# Nanobody substitutions against a nuclear transport factor 2 family protein

The target is a nuclear transport factor 2 family protein from Actinomycetes.

Target sequence: MIRKSLAIAALAGLAVVPGTAHADISPAESAARAYIAALLSHNAANVPFAPDAHRVENGVPTGFSAADLRFQLEFGPQYRIITAIHDLTVTANGTHVDAHYWLDTGLFGVKLKTAEVTESFEVPGGLIKEIDATFV

Starting nanobody, numbered sequentially along the chain: EVQLVESGGGLVQPGGSLTLSCAASGFTVSGKQMAWYRQAPGKKRELVAGIHPTGAKGYMDSVKGRFTISRDNAKNSVYLQMNSLRAEDTAVYYCATDVDVDGEMGEVWGQGTLVTVSS

Computed backbone of the complex, before any changes:
Amino acid sequence: MIRKSLAIAALAGLAVVPGTAHADISPAESAARAYIAALLSHNAANVPFAPDAHRVENGVPTGFSAADLRFQLEFGPQYRIITAIHDLTVTANGTHVDAHYWLDTGLFGVKLKTAEVTESFEVPGGLIKEIDATFV
Amino acid sequence: EVQLVESGGGLVQPGGSLTLSCAASGFTVSGKQMAWYRQAPGKKRELVAGIHPTGAKGYMDSVKGRFTISRDNAKNSVYLQMNSLRAEDTAVYYCATDVDVDGEMGEVWGQGTLVTVSS
Repeated sequence: MIRKSLAIAALAGLAVVPGTAHADISPAESAARAYIAALLSHNAANVPFAPDAHRVENGVPTGFSAADLRFQLEFGPQYRIITAIHDLTVTANGTHVDAHYWLDTGLFGVKLKTAEVTESFEVPGGLIKEIDATFV
Repeated sequence: EVQLVESGGGLVQPGGSLTLSCAASGFTVSGKQMAWYRQAPGKKRELVAGIHPTGAKGYMDSVKGRFTISRDNAKNSVYLQMNSLRAEDTAVYYCATDVDVDGEMGEVWGQGTLVTVSS
């Protein structure tokens, strides 16, 4: 009985393809950056969530599944007031990603608050499974 | 078996209307965050509308005022009423949710229904 995986190894030698500007970003970092970008764009349809993704904010569970998180990012009023993200740093170590950034908020042109966010992600298999955010 | 089945797609003139249906089996829609997505050829998938378990509804900006999401718990179904259709609304429409099956959360998607708005 011959395993199909041996044939795949020969094809993997052709996978080194130069020419993409973002080829060095890990799937975990890419996923975390997609989540953070969605905070501003409110386009969460393609954020790579695991189906059982969950989120804790300041020690409080606030997101309970991929569908729940996407709904909140797209339509949640708490995300609709975000006007800017700045001073973003993202550091990936395997499937763990740490991010630090500042959020500006505003409503009807009136500036409300700037929050400092420290956020971590667990991204096994390139899919966000855990989000833990602390903000002040 | 957990399943979502979309129907009601078709060919319609600009300015026309369609009602899409999403029938659920193997779980109930009443306690779920339900959503409609769409994907046009060569485009990224978009979240069009959602309905929260509380009944709260959300819409992408380009469809507000034209599309209405609703839930019918007795028929275990979710609907998308699409009015004033435009060429840019042409896409395959999917309904989706997350379901716990035997203690494991999974995403459930329908097969999609094609909406074509021809000028």

All structures and binding changes described here are computed predictions, not experimental observations.

## The CDR3 contacts and CDR2

Q: Does Y59E+D98E leave the binder's affinity intact?

A: No, predicted affinity drops sharply. In the parent sequence, CDR3 Asp98 hydrogen-bonds to target Ser65 and the backbone of Ala66 and Ala67, while CDR2 Tyr59 only grazes target Phe75. The design has no reliable bound structure. Glutamate may be too long for those hydrogen bonds, though either substitution could be responsible.

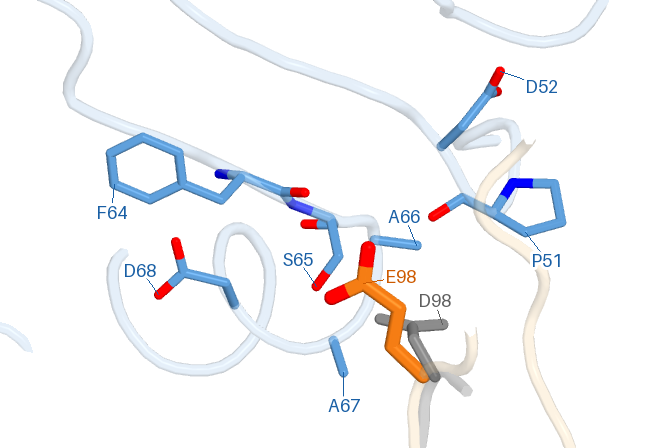
D98E overlaid on the parent pose near target Ser65, Ala66 and Ala67, with the old side chain gray, the new one orange and target residues blue. These views use one predicted model apiece and draw its polar contacts as dashes; a bond that most other predictions lack is treated as absent in the text.

Q: Would E107A hurt the binder's grip on the target?

A: Yes, it would greatly weaken predicted binding. CDR3 Glu107 rests against target Pro51 and forms a salt bridge with target Arg70. Alanine lacks both the reach and the charge, which probably explains why no convincing complex emerges.

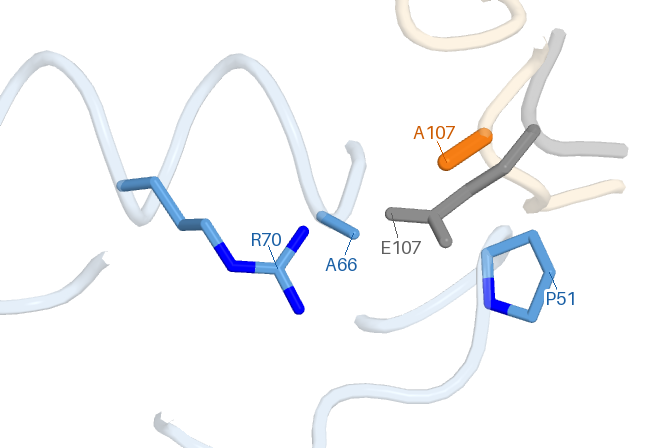
E107A overlaid on the parent pose near target Pro51 and Arg70.

Q: Is G58L+G106P likely to strengthen binding?

A: No, binding is predicted to be much weaker. CDR2 Gly58 skims target Phe71 and Phe75, and CDR3 Gly106 skims target Pro51. Replacing glycines adds bulk and restricts the backbone, but the design's placement is too uncertain to show which matters.

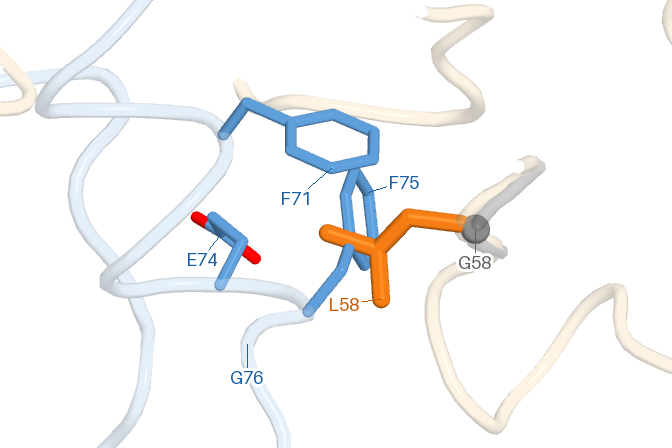
G58L overlaid on the parent pose near target Phe71 and Phe75.

Q: Could I51E+E107M weaken the interaction?

A: Yes, it is predicted to. CDR2 Ile51 has only marginal contact with target Phe71, while methionine at binder position 107 cannot keep the salt bridge to target Arg70. That loss is a plausible cause, although the substitutions come together and their new contacts are unresolved.

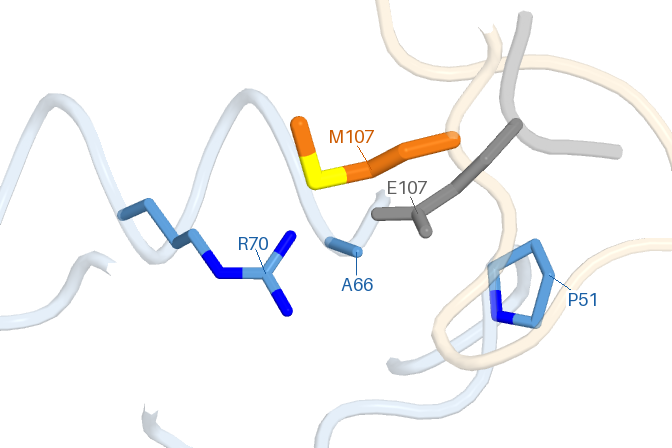
E107M overlaid on the parent pose near target Pro51 and Arg70.

Q: Does M105F+G106N preserve affinity?

A: No, computed affinity drops. CDR3 Met105 lies against target Pro51 and Asp52, with binder Gly106 at the fringe. A rigid ring may fit less well than flexible methionine, or asparagine may disturb the loop; there is no dependable pose to decide.

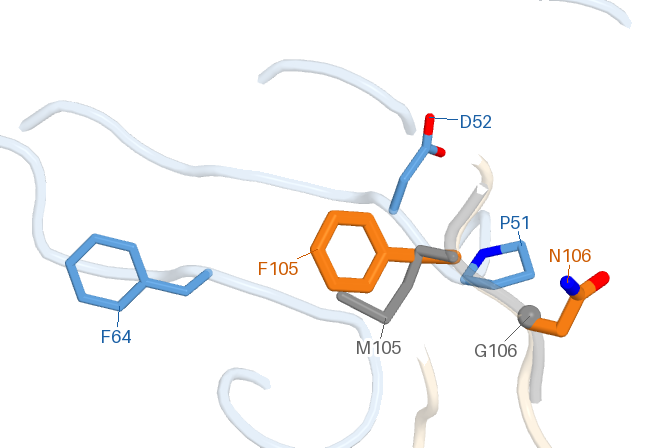
M105F+G106N overlaid on the parent pose near target Pro51 and Asp52.

Q: Would M105Q alone loosen the binder's grip?

A: Yes, modelled binding weakens, and the binder cannot be placed reliably. Glutamine is about as long as methionine but polar, which suggests that the contact with target Pro51 benefits from a nonpolar side chain.

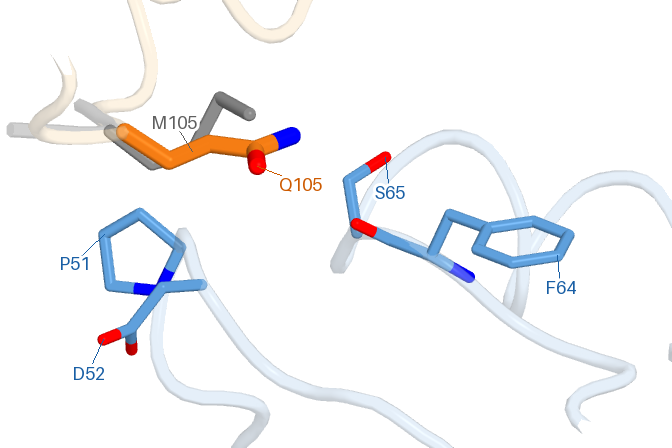
M105Q overlaid on the parent pose near target Pro51 and Asp52.

## Around target Phe71 and Pro51

Q: Is Q33T likely to strengthen binding?

A: Yes, the predicted gain is large. CDR1 Gln33 contacts target Ala67 and Phe71; threonine keeps both and adds target Asp68. Binder His52 also gains a hydrogen bond to Asp68, so the shorter side chain may let the loops settle closer. Q33T joins the parent sequence.

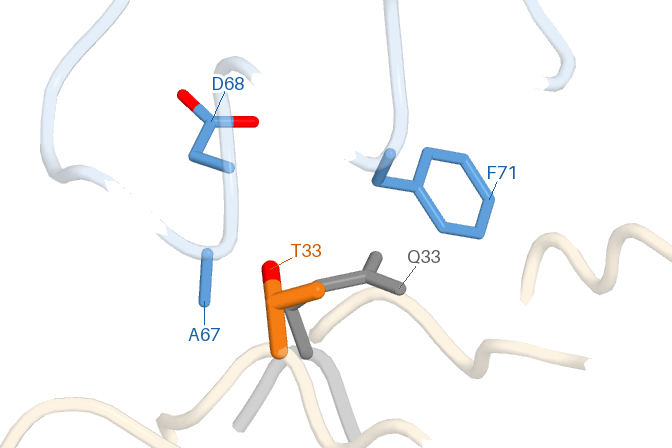
Q33T beside target Ala67, Asp68 and Phe71.

Q: Could G58F weaken the interaction?

A: Yes, it is expected to weaken it greatly. Binder Gly58 lightly touches target Phe71 and Phe75, but adding a ring beside these aromatics yields no trustworthy complex. There may be no room for it.

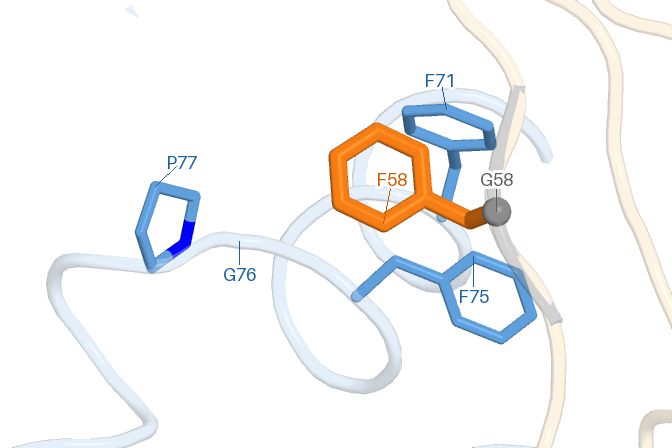
G58F overlaid on the parent pose near target Phe71 and Phe75.

Q: Does G106I leave affinity unchanged?

A: No, predicted affinity actually increases. Binder residue 106 only brushes target Pro51 before and after, so the contacts do not explain the gain. Branched isoleucine might steady CDR3. G106I is carried forward.

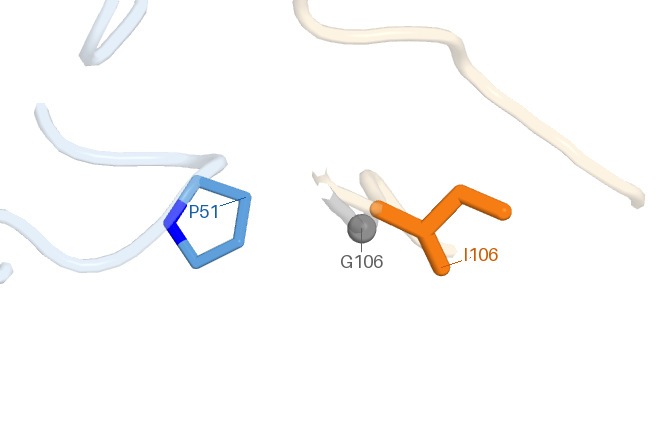
G106I beside target Pro51.

Q: Would G58T hurt the binder's grip?

A: Yes, predicted binding becomes far weaker, with no well-defined placement. Even modest, polar threonine is poorly tolerated beside target Phe71 and Phe75. Together with the leucine and phenylalanine designs, this suggests that binder position 58 needs glycine's small size or backbone freedom.

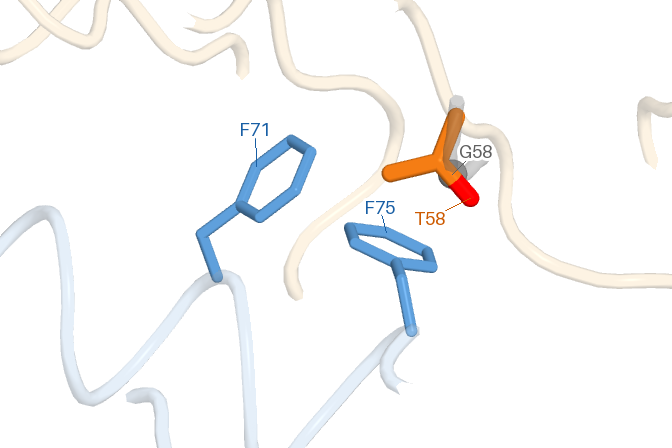
G58T beside target Phe71 and Phe75.

Q: Is T33Y likely to strengthen binding?

A: No, modelled binding falls steeply. Tyrosine still meets target Ala67 and Phe71 but gives up Asp68. Binder His52 loses its hydrogen bond to that aspartate, and binder Asp98 loses its packing against target Ser65. Like glutamine, tyrosine seems too long to allow the closer fit.

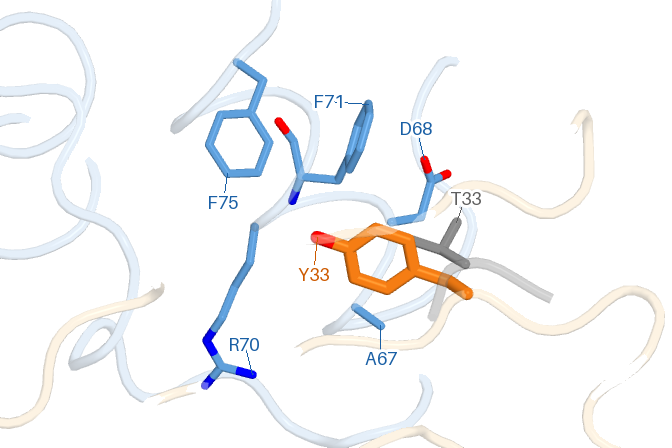
T33Y beside target Ala67, Asp68 and Phe71.

## CDR2 and the target's charged helix residues

Q: Could I51Y+P53F weaken the interaction?

A: Unlikely; it is predicted to strengthen it. Binder Pro53 has no consistent target contact, whereas Phe53 lies against target Phe64 and Asp68. Binder residue 51 remains at the margin of target Phe71. The added aromatic packing is a plausible explanation, but neither substitution is tested alone. Both enter the parent sequence.

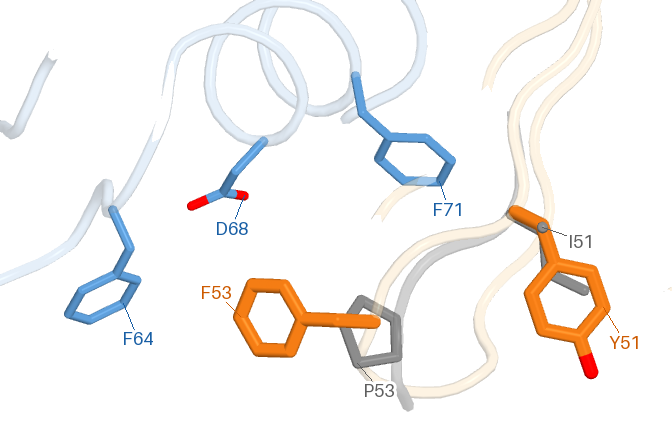
I51Y+P53F beside target Phe64, Asp68 and Phe71.

Q: Does H52F leave affinity intact?

A: No, predicted affinity drops. Binder His52 hydrogen-bonds to target Asp68 while leaning on Phe71. Phenylalanine touches both, plus target Gln72, but cannot form that bond. The binder shifts: its Thr33 gains a hydrogen bond to Asp68, apparently too little compensation, and its Asp98 loses packing against target Ala67.

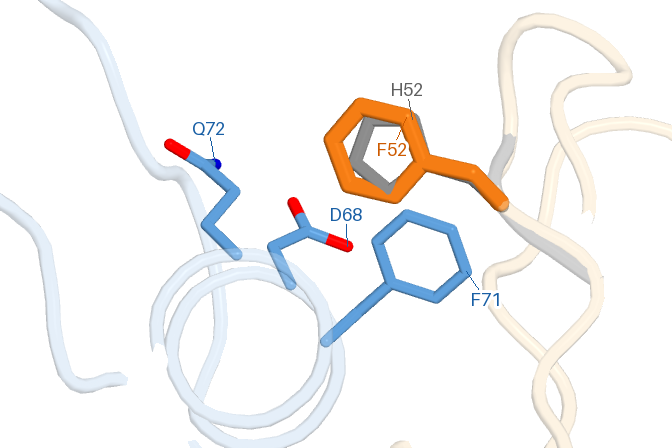
H52F near target Asp68, Phe71 and Gln72, with the parent binder overlaid on the new pose.

Q: Would K57W hurt the binder's grip?

A: No, binding is expected to hold roughly steady. Lysine and tryptophan at this CDR2 position both just graze target Phe71, so the large ring appears to add little. Binder Asp98 loses a contact with target Pro51 at no evident net cost. The parent sequence keeps Lys57.

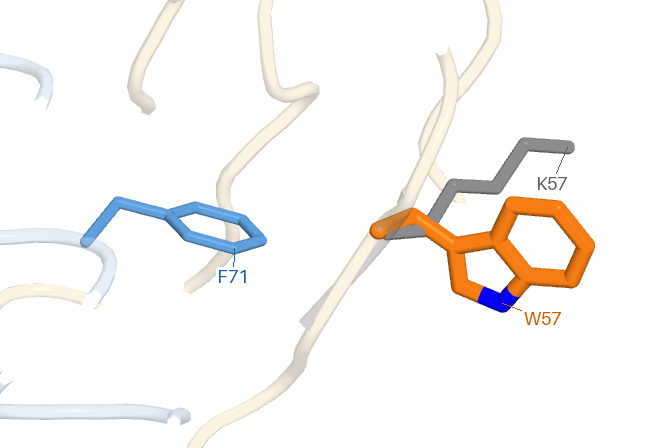
K57W beside target Phe71.

Q: Is H52L likely to strengthen binding?

A: No, computed binding weakens. Leucine sits against target Asp68 and Phe71, but the hydrogen bond disappears and the binder shifts. As with phenylalanine, nonpolar packing seems an inadequate replacement for histidine's polar contact.

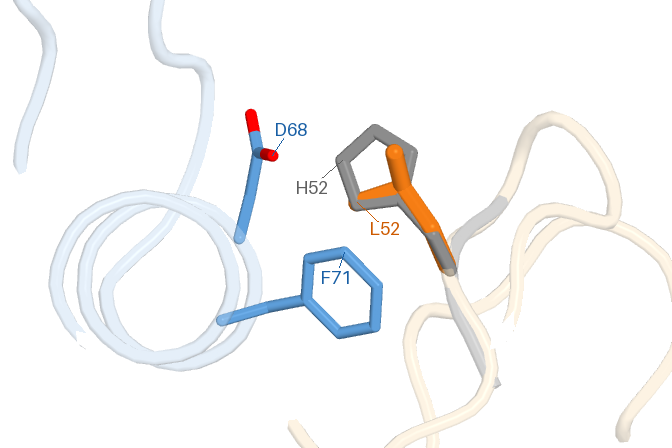
H52L near target Asp68 and Phe71, with the parent binder overlaid on the new pose.

Q: Could H52K+E107L weaken the interaction?

A: Yes, the predicted loss is large. The binder gives up its hydrogen bond to target Asp68 and its salt bridge to target Arg70, and docks differently. Its Lys52 now pairs with target Glu74 and touches Phe75, while its Leu107 meets target Pro77 and Ile81. The new salt bridge apparently cannot replace the original arrangement.

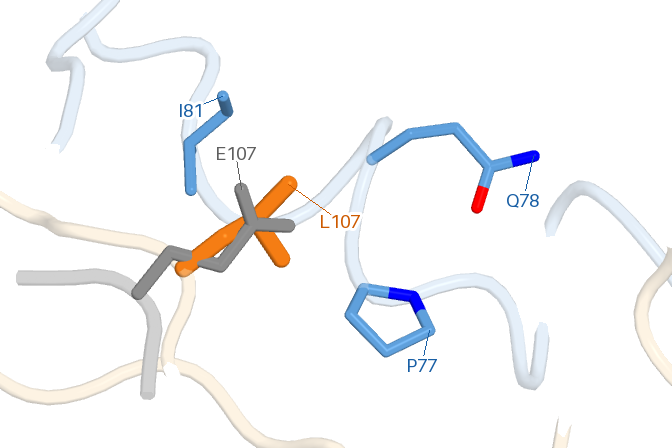
E107L near target Pro77 and Ile81, with the parent binder overlaid on the new pose.

Q: Does E107R preserve affinity?

A: No, predicted affinity drops sharply, leaving no credible bound structure. Arginine puts a positive charge where binder Glu107 pairs with target Arg70, probably turning attraction into repulsion.

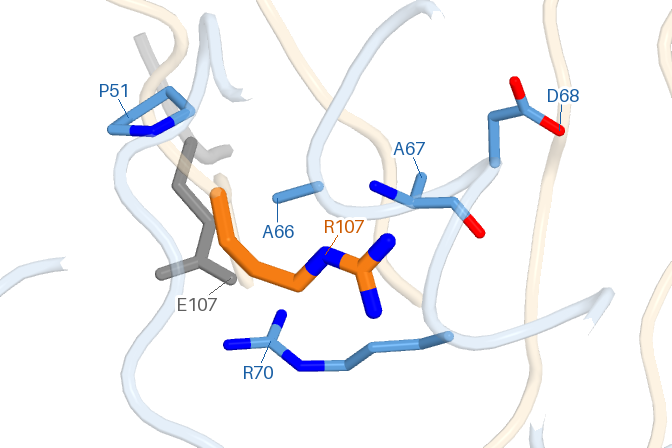
E107R overlaid on the parent pose near target Pro51 and Arg70.

## The whole interface

The best design carries Q33T+I51Y+P53F+G106I and is predicted to bind far better than the starting nanobody, with a confidently modelled interface.

Final sequence: EVQLVESGGGLVQPGGSLTLSCAASGFTVSGKTMAWYRQAPGKKRELVAGYHFTGAKGYMDSVKGRFTISRDNAKNSVYLQMNSLRAEDTAVYYCATDVDVDGEMIEVWGQGTLVTVSS

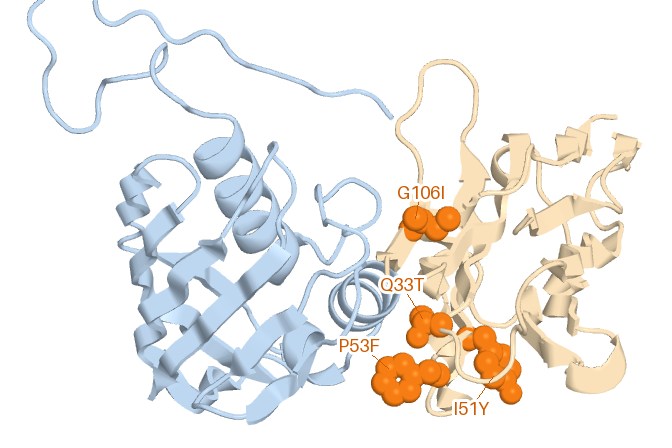
The final complex, with the target pale blue, the binder pale orange and side chains that differ from the start as orange spheres.

In CDR3, the predictions favor Glu107 opposite target Arg70, flexible nonpolar Met105 against target Pro51, and isoleucine over glycine at 106. They also support keeping Asp98 for its hydrogen bonds to target Ser65 through Ala67, although it is changed only in a pair.

Around target Asp68 and Phe71, they favor a binder with compact Thr33, hydrogen-bonding His52, and Tyr51 together with Phe53. The framework supplies further contacts, untested by substitution: Tyr37 with target Ala45, Arg45 with target Ala45 and Asn46, Leu47 with target Arg70, Glu74 and Phe75, and Asp61 with target Arg80.

The binder changes that the predictions disfavor are replacing Gly58, adding bulk at 33, making 52 nonpolar or 105 polar, and removing or reversing the negative charge at 107.